The target is a MoaD family protein from Methanosarcinales: MVIVKFFSTLRNITEVREAIIEQEGSVYDILNALLSNYGDLKEAIFDEKGDIYINILLNGRNIEYLNGPATMVSQHDTLYLFPPIAGG

The starting binder was this nanobody, numbered sequentially and not by an antibody scheme: QVKLEESGGGLVQAGGSLRLSCAASGRTSSIYFIGWFRQTPGKERELVAAIDYVIDELHYADSVKGRFTISRDNAKSTVYLQMNSLKPEDTAVYYCAAVVIGELPPYWGPGTQVTVSS

Predicted structure:
Amino acid sequence: MVIVKFFSTLRNITEVREAIIEQEGSVYDILNALLSNYGDLKEAIFDEKGDIYINILLNGRNIEYLNGPATMVSQHDTLYLFPPIAGG
Amino acid sequence: QVKLEESGGGLVQAGGSLRLSCAASGRTSSIYFIGWFRQTPGKERELVAAIDYVIDELHYADSVKGRFTISRDNAKSTVYLQMNSLKPEDTAVYYCAAVVIGELPPYWGPGTQVTVSS
């Protein structure tokens, strides 16, 4: 099982602290699986091109330092989801 | 930038208490989430406790609820983790972590060792 934890404004969208995804795959696969139960996350997580624009930690490590959305997630892994970086 | 530095770790007997401090410096007003992760050898880091300033909420791992308390002293830009009723399974390196507006998360401190003997 993969645990997905929601923080900041994402927590308000889901109204739960975490979800359990009973599959393995890429970060991208896990996020798409979330949409089955949390459809309101779609525009909060994905841009119009379908690219992920939120901050995601895999067991505390930012996926930008791994393989990005293609990073593989295994059973007992935890994803920590934070809203996008507000920039100028 | 933000710089984080932990202190307060050490060796303690089971049932004892420790208080960890995380001193933040730099652009600390831009921190919107700050807290503690811990890591034991051979395992991944796990979130222990955090303050989420955006939704004004405290977060605790189930394994530490009722035993650990996170707090802050805004005057000193310091976050504390009060750890009571410590167990050997709490033995880990404890890392302060911050999520900062406009920056790629997270910023990490160097970590402080907590060892709980039975």

The site centred on the target's strand residues F7, N55, L57, Y80 and F82, bordered by S8, R11 and R17 on one side and N62, E64, Y65 and I85 on the other. All the structures and outcomes that follow came from computation, not from experiment. Each round mutated the reference, meaning the best design up to that point.

We began in the binder's CDR3 with P106Q, replacing a proline that rested on the target's L57. The variant ranked worse. Glutamine kept that contact and hydrogen-bonded to the target's N62, but the binder's L104 and P105 lost some packing. Proline's rigidity may have been holding its neighbours in place.

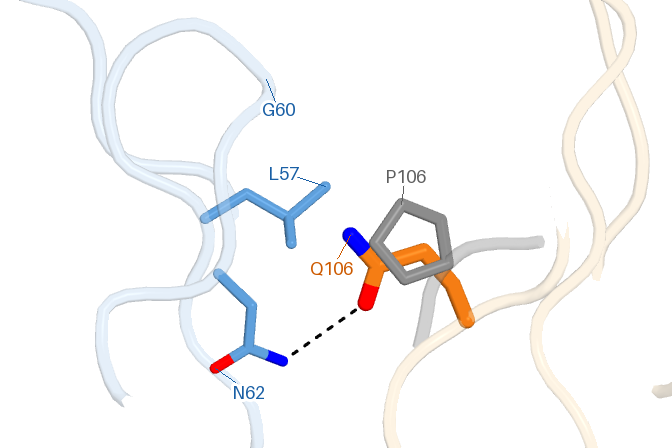
P106Q near the target's L57, G60 and N62, with the old side chain gray, the new one orange and target residues blue. In every panel, a dashed line is a polar contact in that particular model; the text counts only contacts that most of the models share.

Round two paired F33W in CDR1 with E57M in CDR2. F33 lay against the target's F7 and F82, while E57 formed salt bridges with its R11 and R17. This design ranked better and became the reference. Tryptophan met the same phenylalanines, methionine lay along R11, and the binder's D62 took over the salt bridge to R17. A broader ring may cover the aromatic patch more fully, though either mutation could account for the gain.

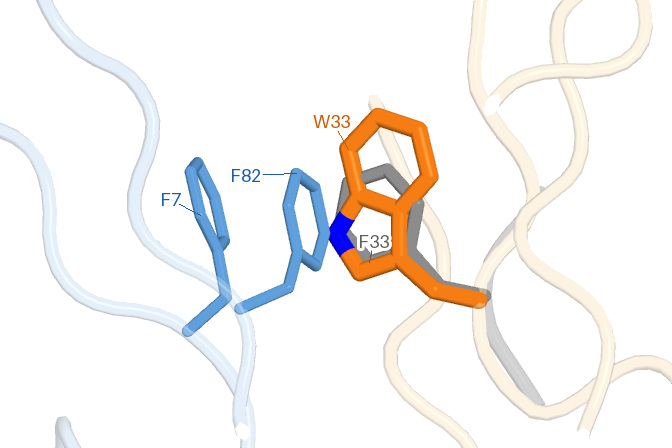
F33W beside the target's F7 and F82.

Next came L104R with P105R in CDR3. The leucine touched the target's N62, E64 and Y65; the proline touched its N55 and made a backbone hydrogen bond to N62. The pair was expected to give a weaker binder. R104 formed a salt bridge with the target's E64 and hydrogen bonds to its backbone at Y53 and I54, while R105 lay against Y65. These gains perhaps failed to repay the cost of ordering flexible, charged side chains and losing the proline.

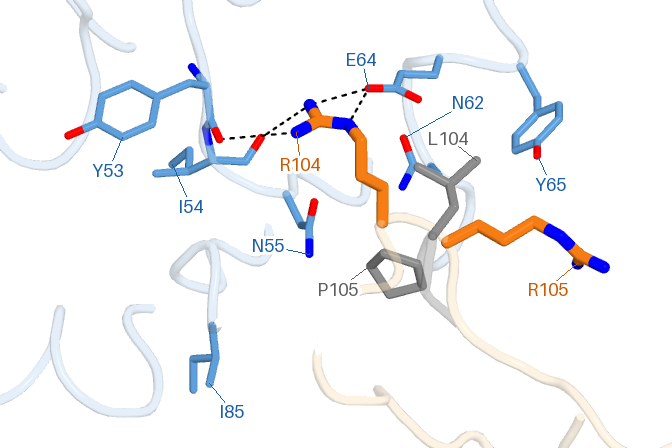
L104R and P105R among the target's Y53, I54, N55, N62, E64, Y65 and I85.

Round four tried P106F, again replacing the proline on the target's L57. It ranked far worse. Phenylalanine reached the target's N55 and F82 as well, but the binder's P105 lost its hold on N55 and N62. As with glutamine, the larger residue seemed to make its contacts at its neighbours' expense.

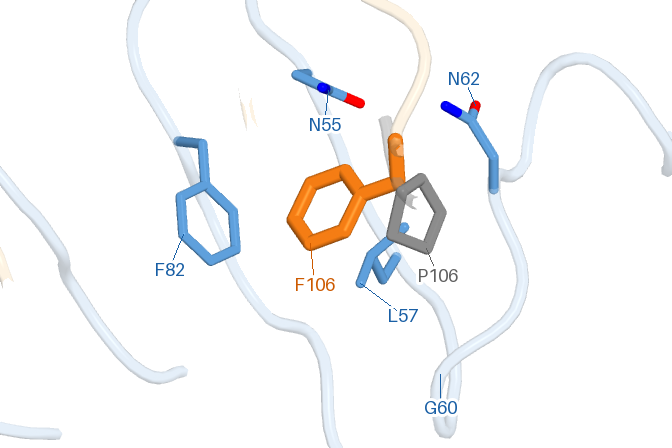
P106F with the target's N55, L57, G60, N62 and F82.

Then came V99A, shortening a CDR3 side chain that touched the target's F82. The result was expected to be a stronger binder and became the reference, now carrying W33, M57 and A99. Alanine still reached F82, and may have eased crowding where W33 met the same ring. The binder's K65 also came close to the target's R17, a meeting of like charges that would not explain the gain.

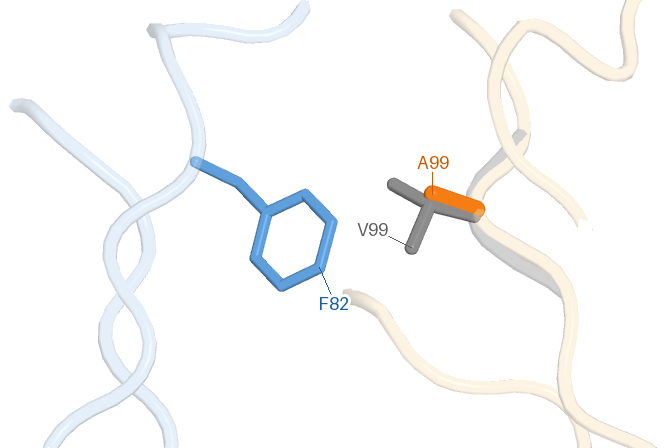
V99A next to the target's F82.

Round six, W33F, restored the original residue against the target's F7 and F82. The design ranked far worse, and could no longer be placed reliably on the target. Phenylalanine had been workable at the start, so the need for tryptophan apparently depended on context, perhaps on the space left by A99.

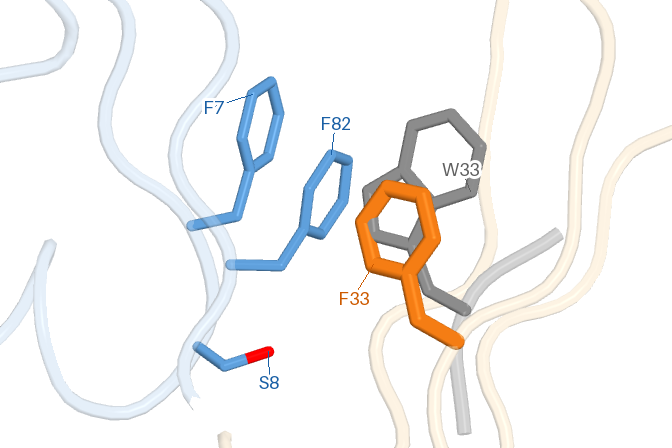
W33F with the target's F7, S8 and F82.

In CDR2, I55M replaced an isoleucine lying against the target's S8 and R11. A much weaker binder was predicted. Methionine kept S8 but traded R11 for T9 and N12, and the binder's A99 lost touch with F82. The longer, unbranched chain may have shifted how the nanobody sat.

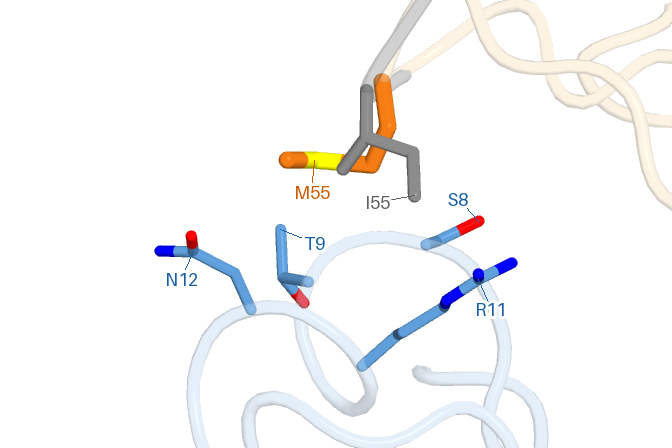
I55M among the target's S8, T9, R11 and N12.

Round eight was D52Y. This CDR2 aspartate sat against the target's S8, hydrogen-bonding to both its side chain and its backbone. With tyrosine, the design ranked far worse, and its position on the target became uncertain. A bulky ring probably could not reproduce the close polar fit of a short carboxylate.

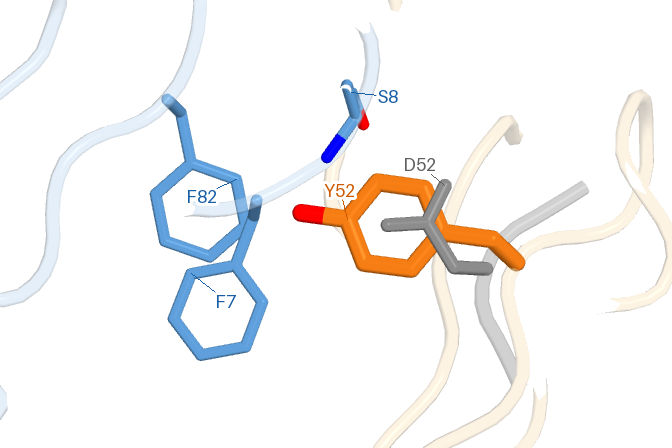
D52Y overlaid on the reference pose, near the target's F7, S8 and F82.

We then saw V54L in CDR2 together with G102P in CDR3. The valine contacted the target's S8, and the glycine only grazed its I85. This combination ranked far worse, with no dependable binding arrangement. Leucine may have fitted poorly by S8, or proline may have constrained the loop; the effects could not be separated.

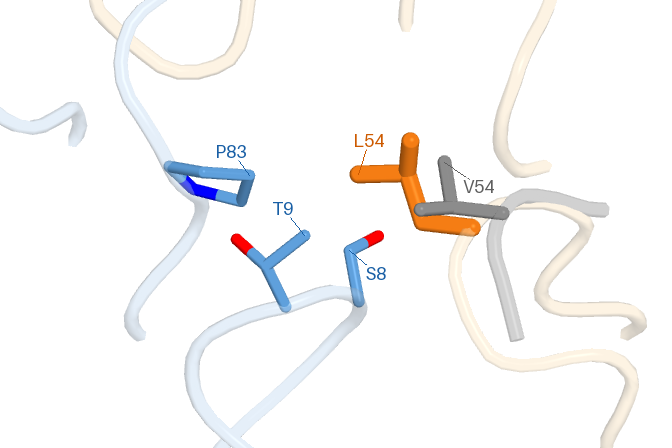
V54L overlaid on the reference pose, near the target's S8, T9 and P83.

Round ten combined D52N and P106I, altering the binder's hydrogen-bond partner for the target's S8 and its contact with L57. The expectation was a far weaker binder, and no convincing complex emerged. Asparagine keeps aspartate's size without its charge, but since replacing P106 had already been costly, we could not conclude that the charge was essential.

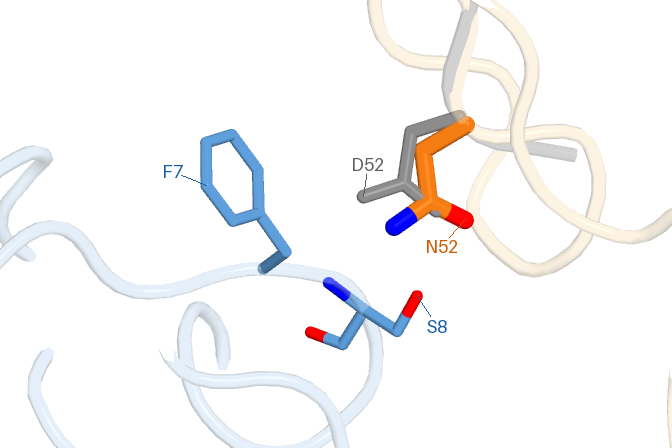
D52N overlaid on the reference pose, by the target's F7 and S8.

Y32F in CDR1 came with H59I in CDR2. The tyrosine brushed the target's S8, F82 and P83, and the histidine lay against its F7. The variant ranked far worse and lacked a well-defined placement. Both mutations removed polar groups, but the contacts did not reveal which mattered.

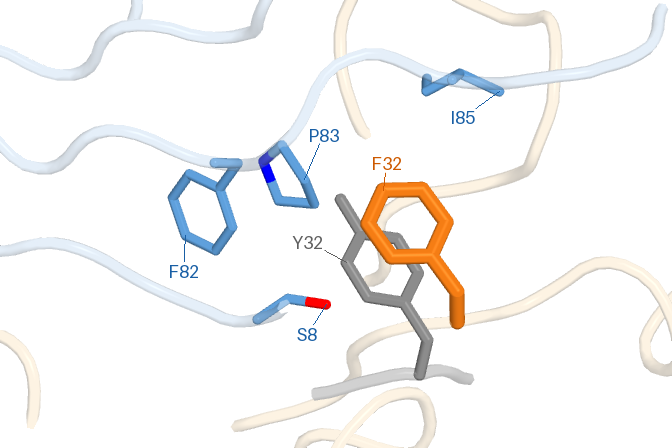
Y32F near the target's S8, F82, P83 and I85.

Round twelve returned to the aspartate bonded to the target's S8, with D52H. It too ranked far worse, leaving the docking unresolved. Histidine can form hydrogen bonds, so polarity alone seemed insufficient; aspartate's size, geometry or charge probably mattered as well.

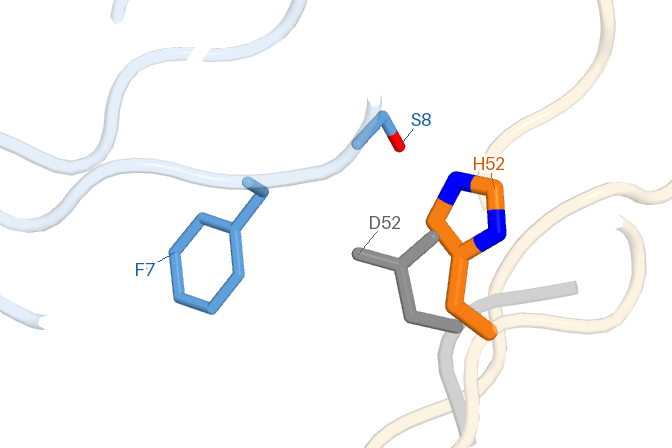
D52H overlaid on the reference pose, by the target's F7 and S8.

G102L and E103I followed in CDR3, where the glycine skimmed the target's I85 and the glutamate had no consistent partner. A far weaker binder was expected, and no trustworthy complex was found. The loop may have needed glycine's flexibility, or an exposed residue suited to water.

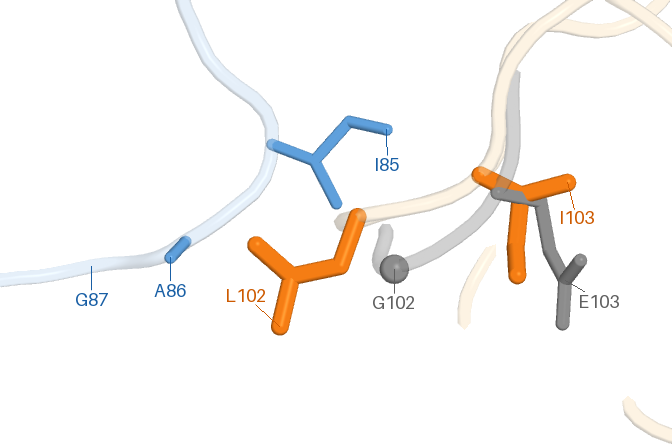
G102L and E103I overlaid on the reference pose, near the target's I85, A86 and G87.

Round fourteen, Y32A, removed the ring that lightly touched the target's S8, F82 and P83. The design ranked far worse, without a settled orientation. Such faint contacts hardly explained so large a loss, and the tyrosine may instead have supported the binder's own loops.

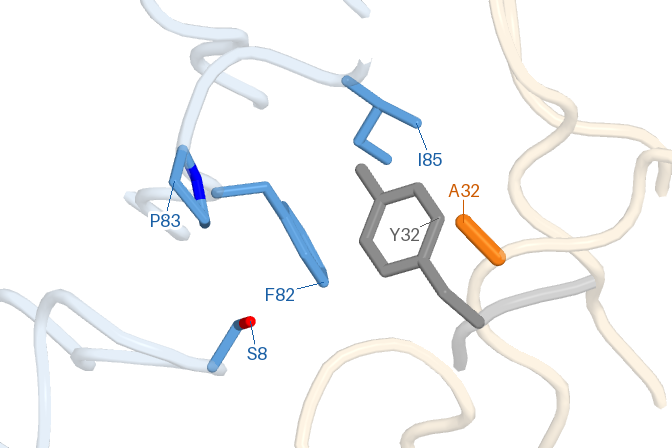
Y32A near the target's S8, F82, P83 and I85.

P105R then appeared alone, replacing the proline that touched the target's N55 and bonded through its backbone to N62. It ranked far worse, and its placement was unreliable. This mutation was thus damaging by itself in this reference, plausibly because the proline had shaped CDR3.

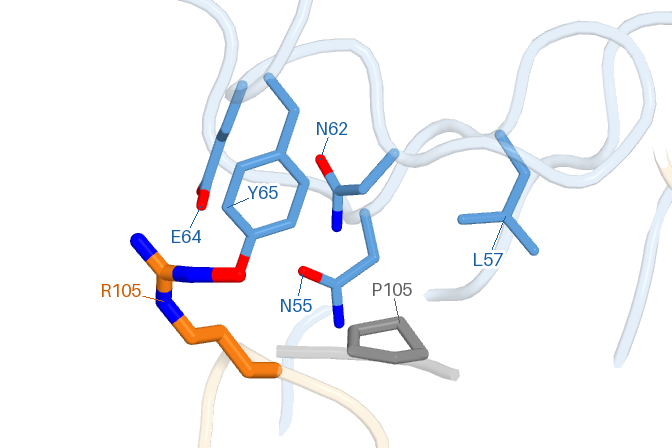
P105R with the target's N55, L57, N62, E64 and Y65.

Round sixteen joined G102R, at the glycine bordering the target's I85, with P105D, at the proline beside its N55 and N62. The prediction was for a much weaker binder. R102 made a backbone hydrogen bond to the target's I85 and touched G87, and D105 hydrogen-bonded to N62 and Y65, while the binder's L104 lost the target's E64. Again, new polar contacts apparently could not make up for changing the loop's shape.

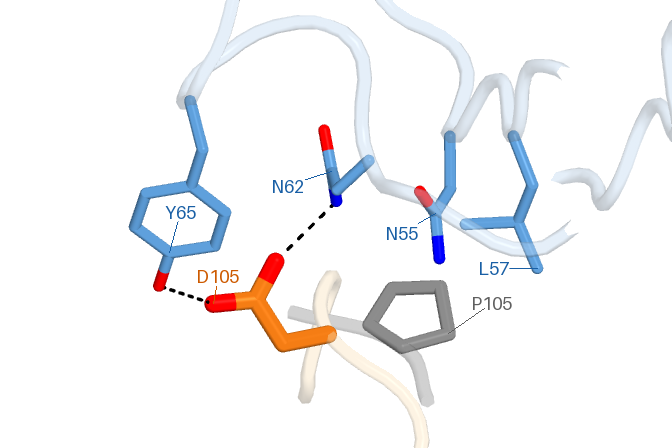
P105D among the target's N55, L57, N62 and Y65.

D52V and H59I together altered the CDR2 residues facing the target's S8 and F7. They ranked far worse and yielded no credible docking. Valine's side chain cannot hydrogen-bond to S8, a likely cost, although H59I may also have contributed.

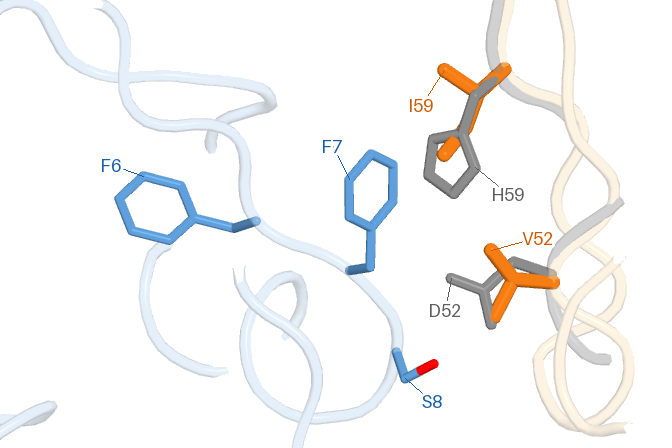
D52V and H59I overlaid on the reference pose, near the target's F6, F7 and S8.

Round eighteen, V54T, exchanged a methyl for a hydroxyl on the CDR2 valine touching the target's S8. The variant ranked far worse. Threonine still touched S8, so the contacts offered no explanation; burying a hydroxyl without a partner was one possibility.

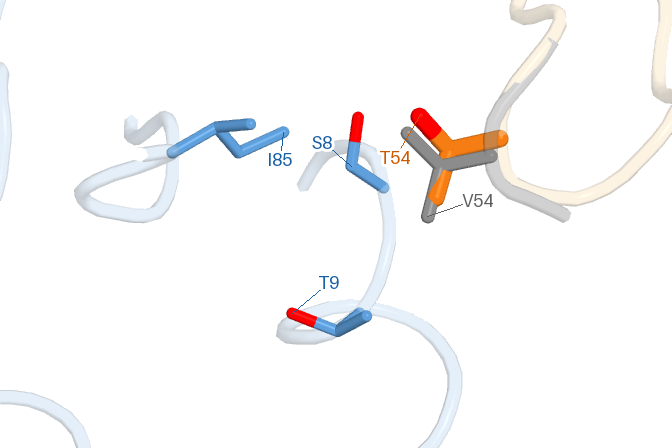
V54T near the target's S8, T9 and I85.

The best design overall was therefore the one from round five, carrying F33W, E57M and V99A. It ranked better than the start, with moderate confidence in its predicted interface: QVKLEESGGGLVQAGGSLRLSCAASGRTSSIYWIGWFRQTPGKERELVAAIDYVIDMLHYADSVKGRFTISRDNAKSTVYLQMNSLKPEDTAVYYCAAAVIGELPPYWGPGTQVTVSS

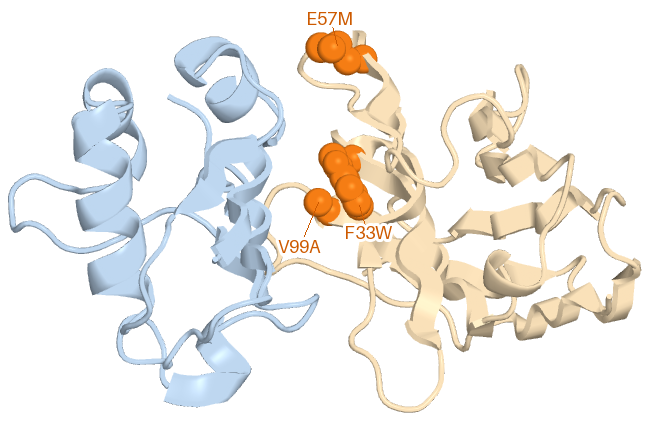
The final complex, with the target pale blue, the binder pale orange and side chains that differ from the start as orange spheres.

So what did this target want? Over its F7 and F82, the predictions favored a large aromatic residue, the binder's W33, accompanied by a small A99. Around the target's S8, they favored D52 for hydrogen bonding, with the branched, nonpolar V54 and I55 alongside. Facing the target's N55, L57 and N62, they favored the binder's prolines at 105 and 106. The framework's F37 and L47 against the target's Y80, and W108 against its G60, also formed part of the interface but were never varied.

The predictions argued against replacing D52, stripping the ring from Y32, or giving up the CDR3 prolines for extra contacts. They also suggested keeping the binder's H59 and G102, though these were changed only alongside other residues. On this surface, a close fit and a preserved loop shape appeared to matter more than added hydrogen bonds or salt bridges.